# Mutations in a minibinder directed at a Lactobacillales universal stress protein

The binder covers an exposed β-strand near the C-terminus of a universal stress protein from Lactobacillales, together with the helices and loops that flank it. This surface offers backbone groups for strand pairing and nonpolar side chains bordered by charged residues. All structures and binding effects described here are inferred by computation, and none is measured.

Target sequence: MSHHYQHIMVAIDGSYESELAFEKGVNVALRNGAELILTHVVDTRALQSVATFDTYIYEKLEQEAKDVLADYEKQARERGLDNIKQVIEFGNPKTLLARDIPDKENVDLIMVGATGLNTFERLLIGSSSEYILRHAKVDLLIVRDSEKTF

Starting minibinder, 77 residues: PPLTDEQKYKIREKLLEYAEKRKDPLGFKSSFDPDKVVITLYNATEEEVEEVRKEAEKIVGKGNVEIIWYGKNEFNQ

Co-folded model of the target and the binder:
């Protein structure tokens, strides 16, 4: 009767709301016996303003993302969640989070903080927010905490 | 009849609008089960649950909305 999730994606973007989504994701994964997929998208749209194509910069950003996700994975494993992995992608967060990564990883629940939906655009009702709300084909759980976004 | 993509978007958009207006944390999820929506609310008040039900019914029709509700101390359920 109730839906049992098998592959849960949590988008990590450094916001407090994404940390709340992570905490929820660990609990849901443990209750469902599901895989937790810790996901971080490095937004290459922001890189075009300051950088040439330079593999050193991409390697550095990838390593920094790995270090952040490793800390989250360590926290989840300390809480007894062993079925966990990391996904790091470079590109446009809205398309990657709404479809590309969920399709590739067979995700059946996407979990995001509301702030992560609007990283460099208007708040909650912007083109990035509309894209994810419109195009996510699986269940979408959103966490909002306006007091912590400052 | 199965819910259209526009109906699903409108549900998600309305839920995000409610979350945007709050001072306290709110978690929300929608699951679409061909003709119905199951809305899960974390840390919502009873008044908010009823208002969400009414707004969702305007979008998908009366009888096509189910609410699963967790109170203010149950966010991590």
């Amino acid at each position: 009767m109730s839906h049992h999730y098998q592959h849960i994606m949590v988008a990590i973007d450094g916001s407090y709301e994404s940390e709340l989504a992570f905490e929820k994701g660990v609990n849901v994964a443990l209750r469902n016996g599901a895989e937790l997929i810790l996901t971080h998208v490095v937004d290459t749209r922001a890189l075009q303003s300051v950088a040439t194509f330079d593999t050193y910069i991409y390697e550095k950003l990838e390593q920094e993302a790995k270090d952040v996700l490793a800390d989250y994975e360590k926290q989840a494993r300390e809480r007894g969640l062993d079925n966990i992995k990391q996904v790091i992608e470079f590109g446009n967060p809205k398309t990657l989070l709404a479809r590309d990564i969920p399709d590739k990883e067979n995700v059946d629940l996407i979990m995001v903080g509301a702030t992560g939906l609007n990283t460099f655009e208007r708040l909650l009702i912007g083109s990035s927010s509309e894209y994810i709300l419109r195009h996510a084909k699986v269940d979408l759980l959103i966490v909002r905490d306006s007091e912590k976004t400052f | 009849p199965p819910l259209t993509d526009e109906q699903k978007y409108k549900i998600r958009e309305k839920l995000l609008e409610y979350a945007e207006k709050r001072k306290d944390p709110l978690g929300f999820k929608s699951s679409f089960d061909p003709d119905k929506v199951v809305i899960t609310l974390y840390n919502a008040t009873e008044e908010e649950v009823e208002e969400v039900r009414k707004e969702a019914e305007k979008i998908v029709g009366k009888g096509n909305v189910e609410i699963i509700w967790y109170g203010k101390n149950e966010f991590n359920q």

In the starting model, the binder's first strand pairs with the target strand at Ile142 and Arg144. Its first helix lies across target Leu133 and Arg134, and its C-terminal end reaches target Lys24 and Asn27. Each trial mutates the template, meaning the best binder so far, and is compared with it.

## 1. Glutamate 20 to aspartate and phenylalanine 28 to lysine

Mutating glutamate 20 to aspartate and phenylalanine 28 to lysine is predicted to weaken binding greatly. In the template, binder Phe28 pairs with the backbone of target Ile142 and rests against that residue, while binder Glu20 only grazes target Arg144. The variant cannot be placed reliably on the target. A charge beside the nonpolar isoleucine is a plausible cause, although the two mutations are not separated.

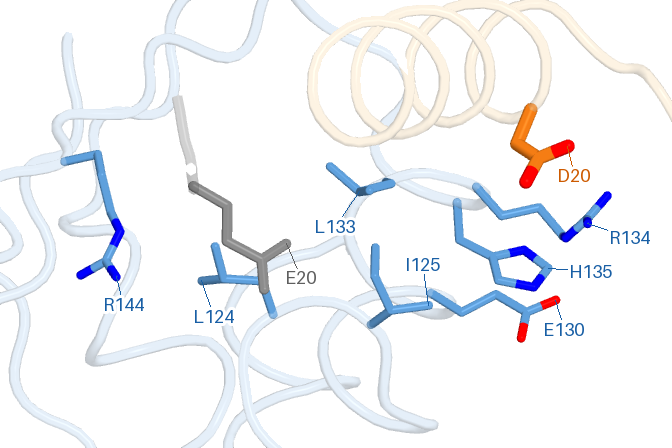
Glutamate 20 to aspartate, overlaid on the template pose, with the old side chain gray, the new one orange, and target residues, including Leu133, Arg134 and Arg144, blue. In every panel, a dashed line is a polar contact in that particular model; the text goes by what most predictions agree on, which may be fewer bonds.

## 2. Leucine 26 to glutamate

With leucine 26 to glutamate, predicted binding is much weaker. Binder Leu26 lies in the first strand and bonds backbone to backbone with target Arg144. Glutamate might seem a good partner for arginine, yet no dependable binding mode emerges. It may support the local strand conformation less well than leucine does.

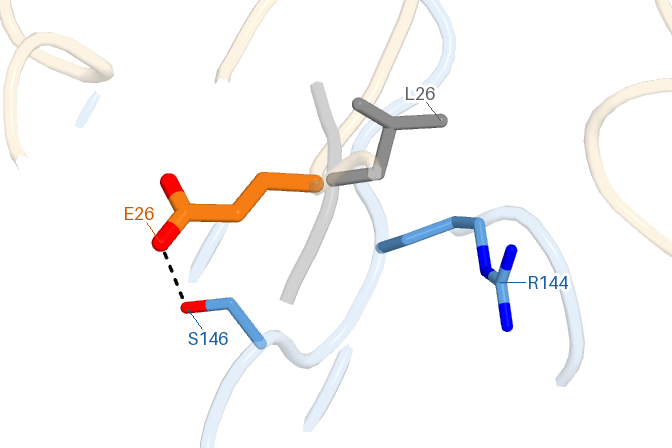
Leucine 26 to glutamate, with target Arg144 and Ser146.

## 3. Alanine 19 to arginine and aspartate 24 to glutamine

This trial combines alanine 19 to arginine with aspartate 24 to glutamine, and the modelled interface deteriorates sharply. Binder Ala19, in the first helix, sits against target Arg144, which the binder's loop residue Asp24 just brushes. The variant's position is uncertain. Arginine at position 19 could crowd and repel the target arginine, but either mutation may contribute.

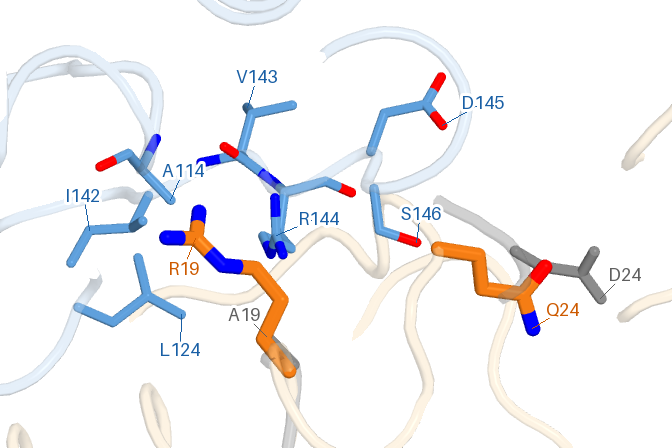
Alanine 19 to arginine and aspartate 24 to glutamine, overlaid on the template pose near target Ile142 through Ser146.

## 4. Tyrosine 9 to alanine and proline 25 to aspartate

Together, tyrosine 9 to alanine and proline 25 to aspartate are predicted to diminish binding greatly. Binder Tyr9 lies against target Glu130, Leu133 and Arg134, and binder Pro25 meets target Asp145. No convincing complex forms with the variant. Alanine removes a broad packing surface, while aspartate brings one acid toward another, and both effects could be costly.

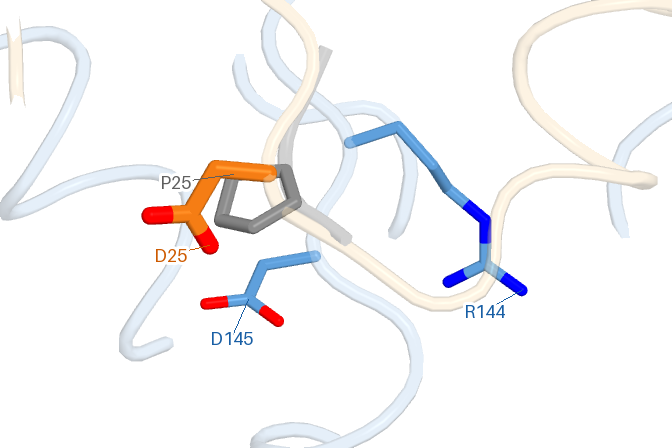
Proline 25 to aspartate, superimposed on the template pose beside target Arg144 and Asp145.

## 5. Lysine 29 to alanine and glutamine 77 to histidine

After lysine 29 to alanine and glutamine 77 to histidine, predicted binding is far weaker. Binder Lys29 extends from the first strand to hydrogen-bond with target Tyr5 and lean on target Leu141. The binder's terminal Gln77 only skims target Lys24 and Arg31. The variant has no reliable placement; losing the long lysine side chain is the likelier explanation, though it is not tested alone.

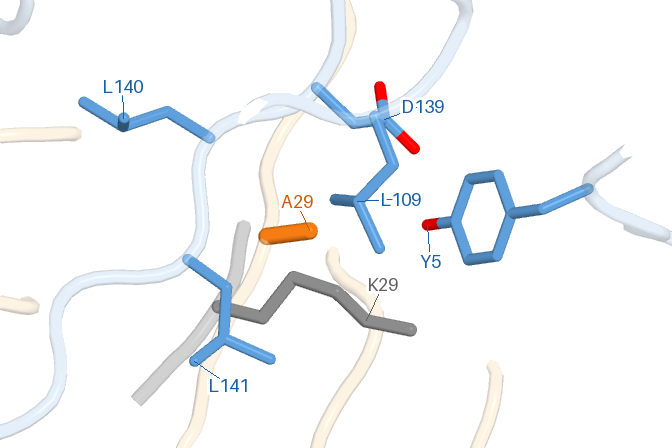
Lysine 29 to alanine, with target residues including Tyr5, Asp139 and Leu141.

## 6. Glutamate 6 to lysine and glutamate 20 to tyrosine

Mutating glutamate 6 to lysine and glutamate 20 to tyrosine makes the modelled interface deteriorate severely. Binder Glu6 forms a salt bridge with target Arg134, whereas binder Glu20 has little contact with the target. Charge reversal at position 6 would turn attraction into repulsion. The variant's contacts are too uncertain to confirm this, and the bulky tyrosine may also matter.

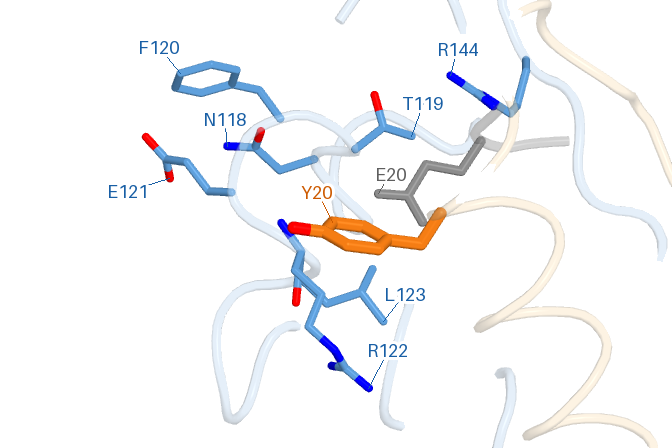
Glutamate 20 to tyrosine, with target Asn118 through Leu123 and Arg144.

## 7. Phenylalanine 28 to leucine

The single mutation phenylalanine 28 to leucine is predicted to weaken binding substantially. The binder's phenylalanine supplies both backbone pairing and packing at target Ile142, while the leucine variant finds no well-defined position. Nonpolar character alone is evidently insufficient here, so side-chain shape or strand preference may be involved.

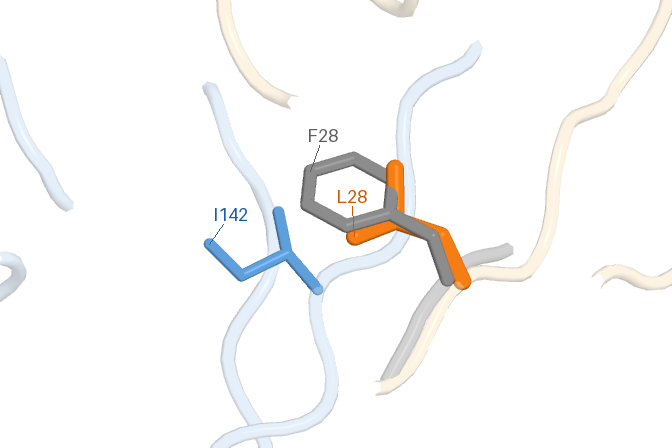
Phenylalanine 28 to leucine, overlaid on the template pose beside target Ile142.

## 8. Lysine 72 to proline

With lysine 72 to proline, predicted binding is much weaker. Binder Lys72 makes no persistent target contact, and the variant cannot be positioned with confidence, so contacts do not explain the result. Proline lacks a backbone amide hydrogen and may distort the binder's third helix, which carries the contacting residues Phe75 and Asn76.

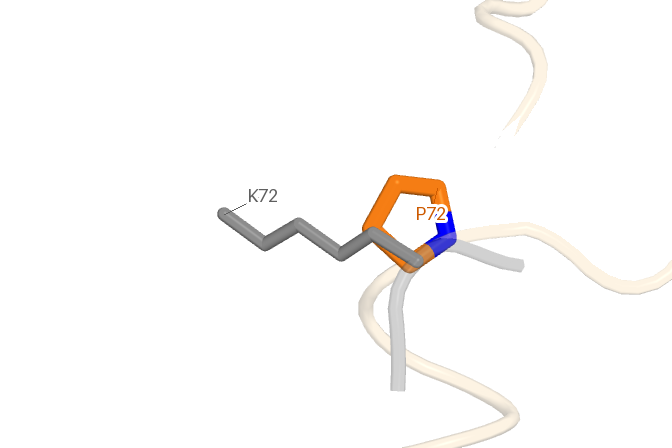
Lysine 72 to proline, overlaid on the template pose, with no target residue near enough to draw.

## 9. Glutamate 13 to aspartate

Shortening glutamate 13 to aspartate is predicted to diminish binding sharply. Binder Glu13 makes only glancing contact with target Ile125 and Leu133, which hardly accounts for the variant's lack of a settled binding mode. Aspartate keeps the charge but favors helices less, so it may destabilize the binder's first helix.

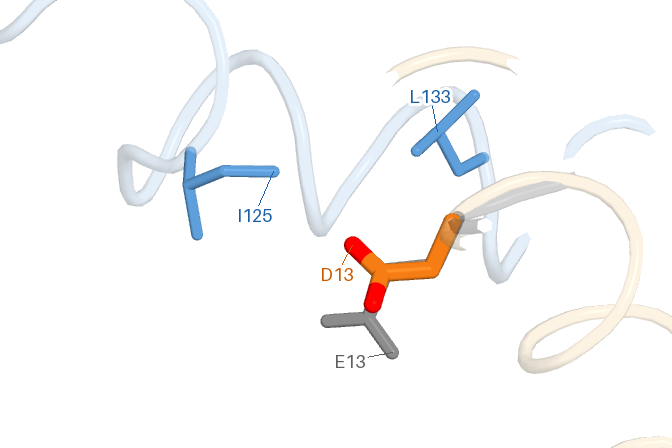
Glutamate 13 to aspartate, superimposed on the template pose near target Ile125 and Leu133.

## 10. Leucine 26 to proline and tyrosine 42 to asparagine

When leucine 26 to proline accompanies tyrosine 42 to asparagine, the modelled interface deteriorates greatly. Binder Leu26 pairs with target Arg144, and binder Tyr42, in the second strand, covers target Lys24 and Leu141. The variant yields no trustworthy complex. Proline could disrupt strand pairing and asparagine offers less packing surface, but their shares are unknown.

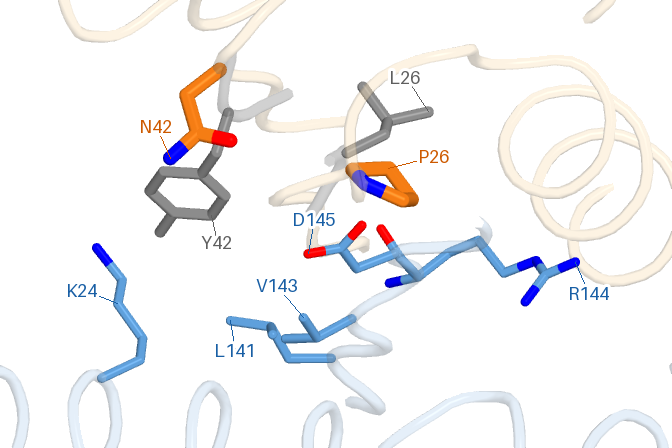
Leucine 26 to proline and tyrosine 42 to asparagine, overlaid on the template pose near target Lys24, Leu141 and Arg144.

## 11. Serine 31 to methionine

Changing serine 31 to methionine leaves predicted binding far weaker. Binder Ser31, in the first strand, hydrogen-bonds with target Asp139. Methionine is larger and has no hydroxyl to offer an acid, which may explain why the variant is not placed reliably.

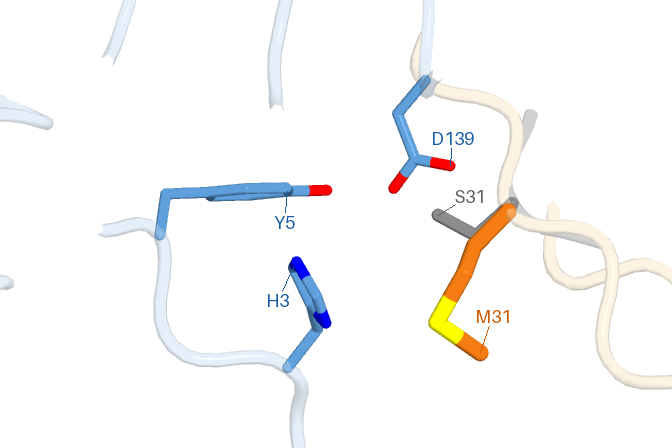
Serine 31 to methionine, overlaid on the template pose with target His3, Tyr5 and Asp139.

## 12. Arginine 12 to lysine and glutamine 77 to lysine

The pair arginine 12 to lysine and glutamine 77 to lysine is predicted to weaken binding severely. Binder Arg12 hydrogen-bonds to the backbone of target Leu133, Ala136 and Val138 and also lies against target Leu140; binder Gln77 is peripheral. The variant's arrangement is unresolved. Lysine retains the charge but probably cannot reproduce the spread of bonds from arginine's guanidinium group, although the terminal mutation may contribute.

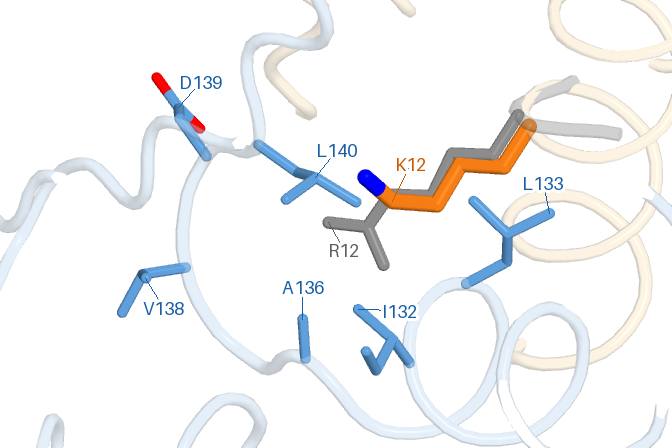
Arginine 12 to lysine, overlaid on the template pose among target Leu133, Ala136, Val138 and Leu140.

## 13. Tyrosine 42 to alanine

On mutation of tyrosine 42 to alanine, the modelled interface deteriorates sharply. The binder's tyrosine rests on target Lys24 and Leu141, and without it no credible complex appears. Because this mutation is made alone, it suggests that the large ring matters, either by covering the target or by supporting the binder's own sheet.

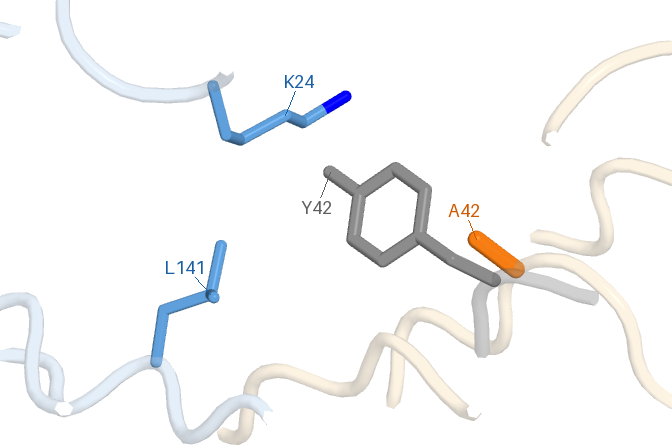
Tyrosine 42 to alanine, superimposed on the template pose with target Lys24 and Leu141.

## 14. Phenylalanine 75 to arginine

With phenylalanine 75 to arginine, predicted binding is much weaker. Binder Phe75 sits against target Val143, and its backbone hydrogen-bonds to target Lys24. The variant has no dependable orientation. Arginine probably suits neither the nonpolar valine nor the nearby positive charge. The starting design remains the template.

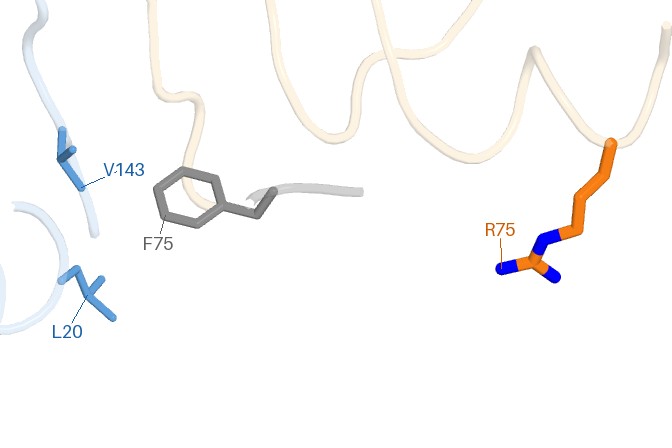
Phenylalanine 75 to arginine, overlaid on the template pose near target Leu20 and Val143.

## 15. Phenylalanine 28 to valine

The single mutation phenylalanine 28 to valine is predicted to strengthen binding, and the variant becomes the template. Binder Val28 retains both backbone pairing and packing with target Ile142. Binder Leu16 now also reaches that isoleucine, and binder Ser30 pairs with the backbone of target Leu140. In exchange, binder Asp5 loses its salt bridge to target Lys137, and binder Arg12 its packing against target Leu140.

Valine is β-branched and favors strands, and its compactness may let neighboring residues settle closer. Strand preference would also fit the poorer predictions for leucine and lysine, which favor strands less than either valine or phenylalanine.

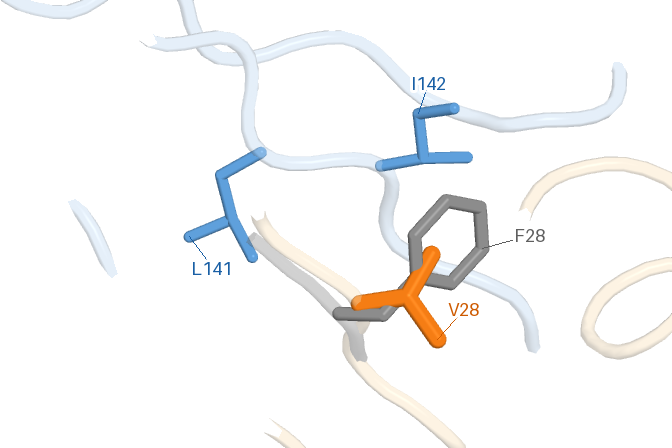
Phenylalanine 28 to valine, with target Leu141 and Ile142.

## 16. Aspartate 24 to glycine

Mutating aspartate 24 to glycine is predicted to diminish binding greatly, so the Val28 template is kept. In that template, binder Asp24 lies near the like charge of target Glu147. Glycine removes this repulsion but only brushes target Arg144 and Ser146. Backbone hydrogen bonds from binder Lys23 to target Ser146 and from binder Gln77 to target Arg31 disappear, as does the packing of binder Pro25 against target Asp145. Added loop flexibility may outweigh the electrostatic relief in this sequence.

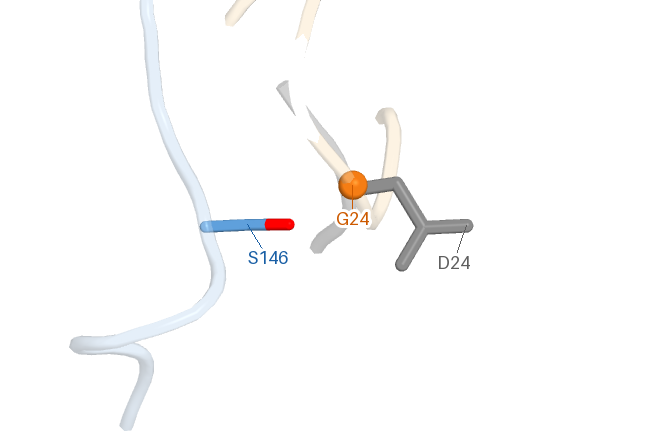
Aspartate 24 to glycine, with target Ser146.

## 17. Glutamate 13 to leucine and aspartate 24 to glycine

Mutating glutamate 13 to leucine and aspartate 24 to glycine is predicted to boost binding, and both mutations are carried forward. Binder Leu13 nestles against target Leu133, which the glutamate scarcely reaches. The backbones of binder Gly24 and Arg22 now hydrogen-bond to target Arg144, although binder Lys23 and Pro25 again lose their contacts with target Ser146 and Asp145.

Only Leu13 distinguishes this variant from that of trial 16, so it accounts for the difference between them. Its nonpolar packing and helix preference may anchor the binder enough for the flexible loop to settle. Whether glycine itself helps is unknown, since leucine is not tested without it.

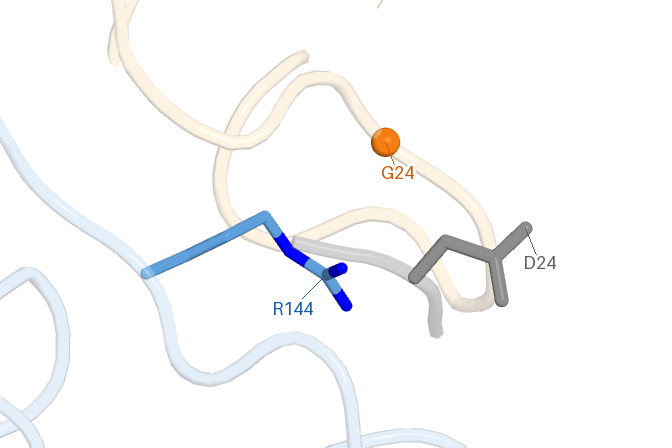
Aspartate 24 to glycine beside target Arg144, with the previous binder overlaid on the new pose.

## The final design and what the predictions favor

The best design carries glutamate 13 to leucine, aspartate 24 to glycine and phenylalanine 28 to valine. Its predicted binding is much stronger than that of the starting design, and its interface is modelled with confidence.

Final sequence: PPLTDEQKYKIRLKLLEYAEKRKGPLGVKSSFDPDKVVITLYNATEEEVEEVRKEAEKIVGKGNVEIIWYGKNEFNQ

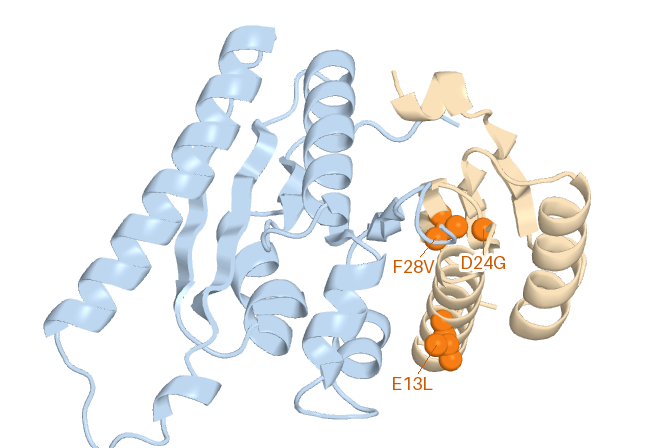
The final complex, with the target pale blue, the binder pale orange, and side chains that differ from the start as orange spheres.

The predictions favor a binder strand that pairs with target Ile142 and Arg144, with leucine at binder position 26 and compact, β-branched valine at 28. Along this strand, long Lys29 and small, polar Ser31 meet target Tyr5 and Asp139, respectively. Aromatic residues at binder positions 42 and 75 cover target Lys24, Leu141 and Val143.

On the binder's first helix, the models favor an acid at 6 facing target Arg134, tyrosine at 9 and leucine at 13 against target Leu133, arginine at 12 for bonding to the target backbone, and leucine at 16 against target Ile142. Support for positions 6, 9, 12 and 29 comes from contacts and paired mutations, and for 16 from contacts alone.

The predictions disfavor charges at the binder's nonpolar contacts, leucine at 28, methionine at 31, a small side chain at 42, aspartate at 13, and proline within the pairing strand or third helix. Glycine at 24 is favored here only in combination with leucine at 13.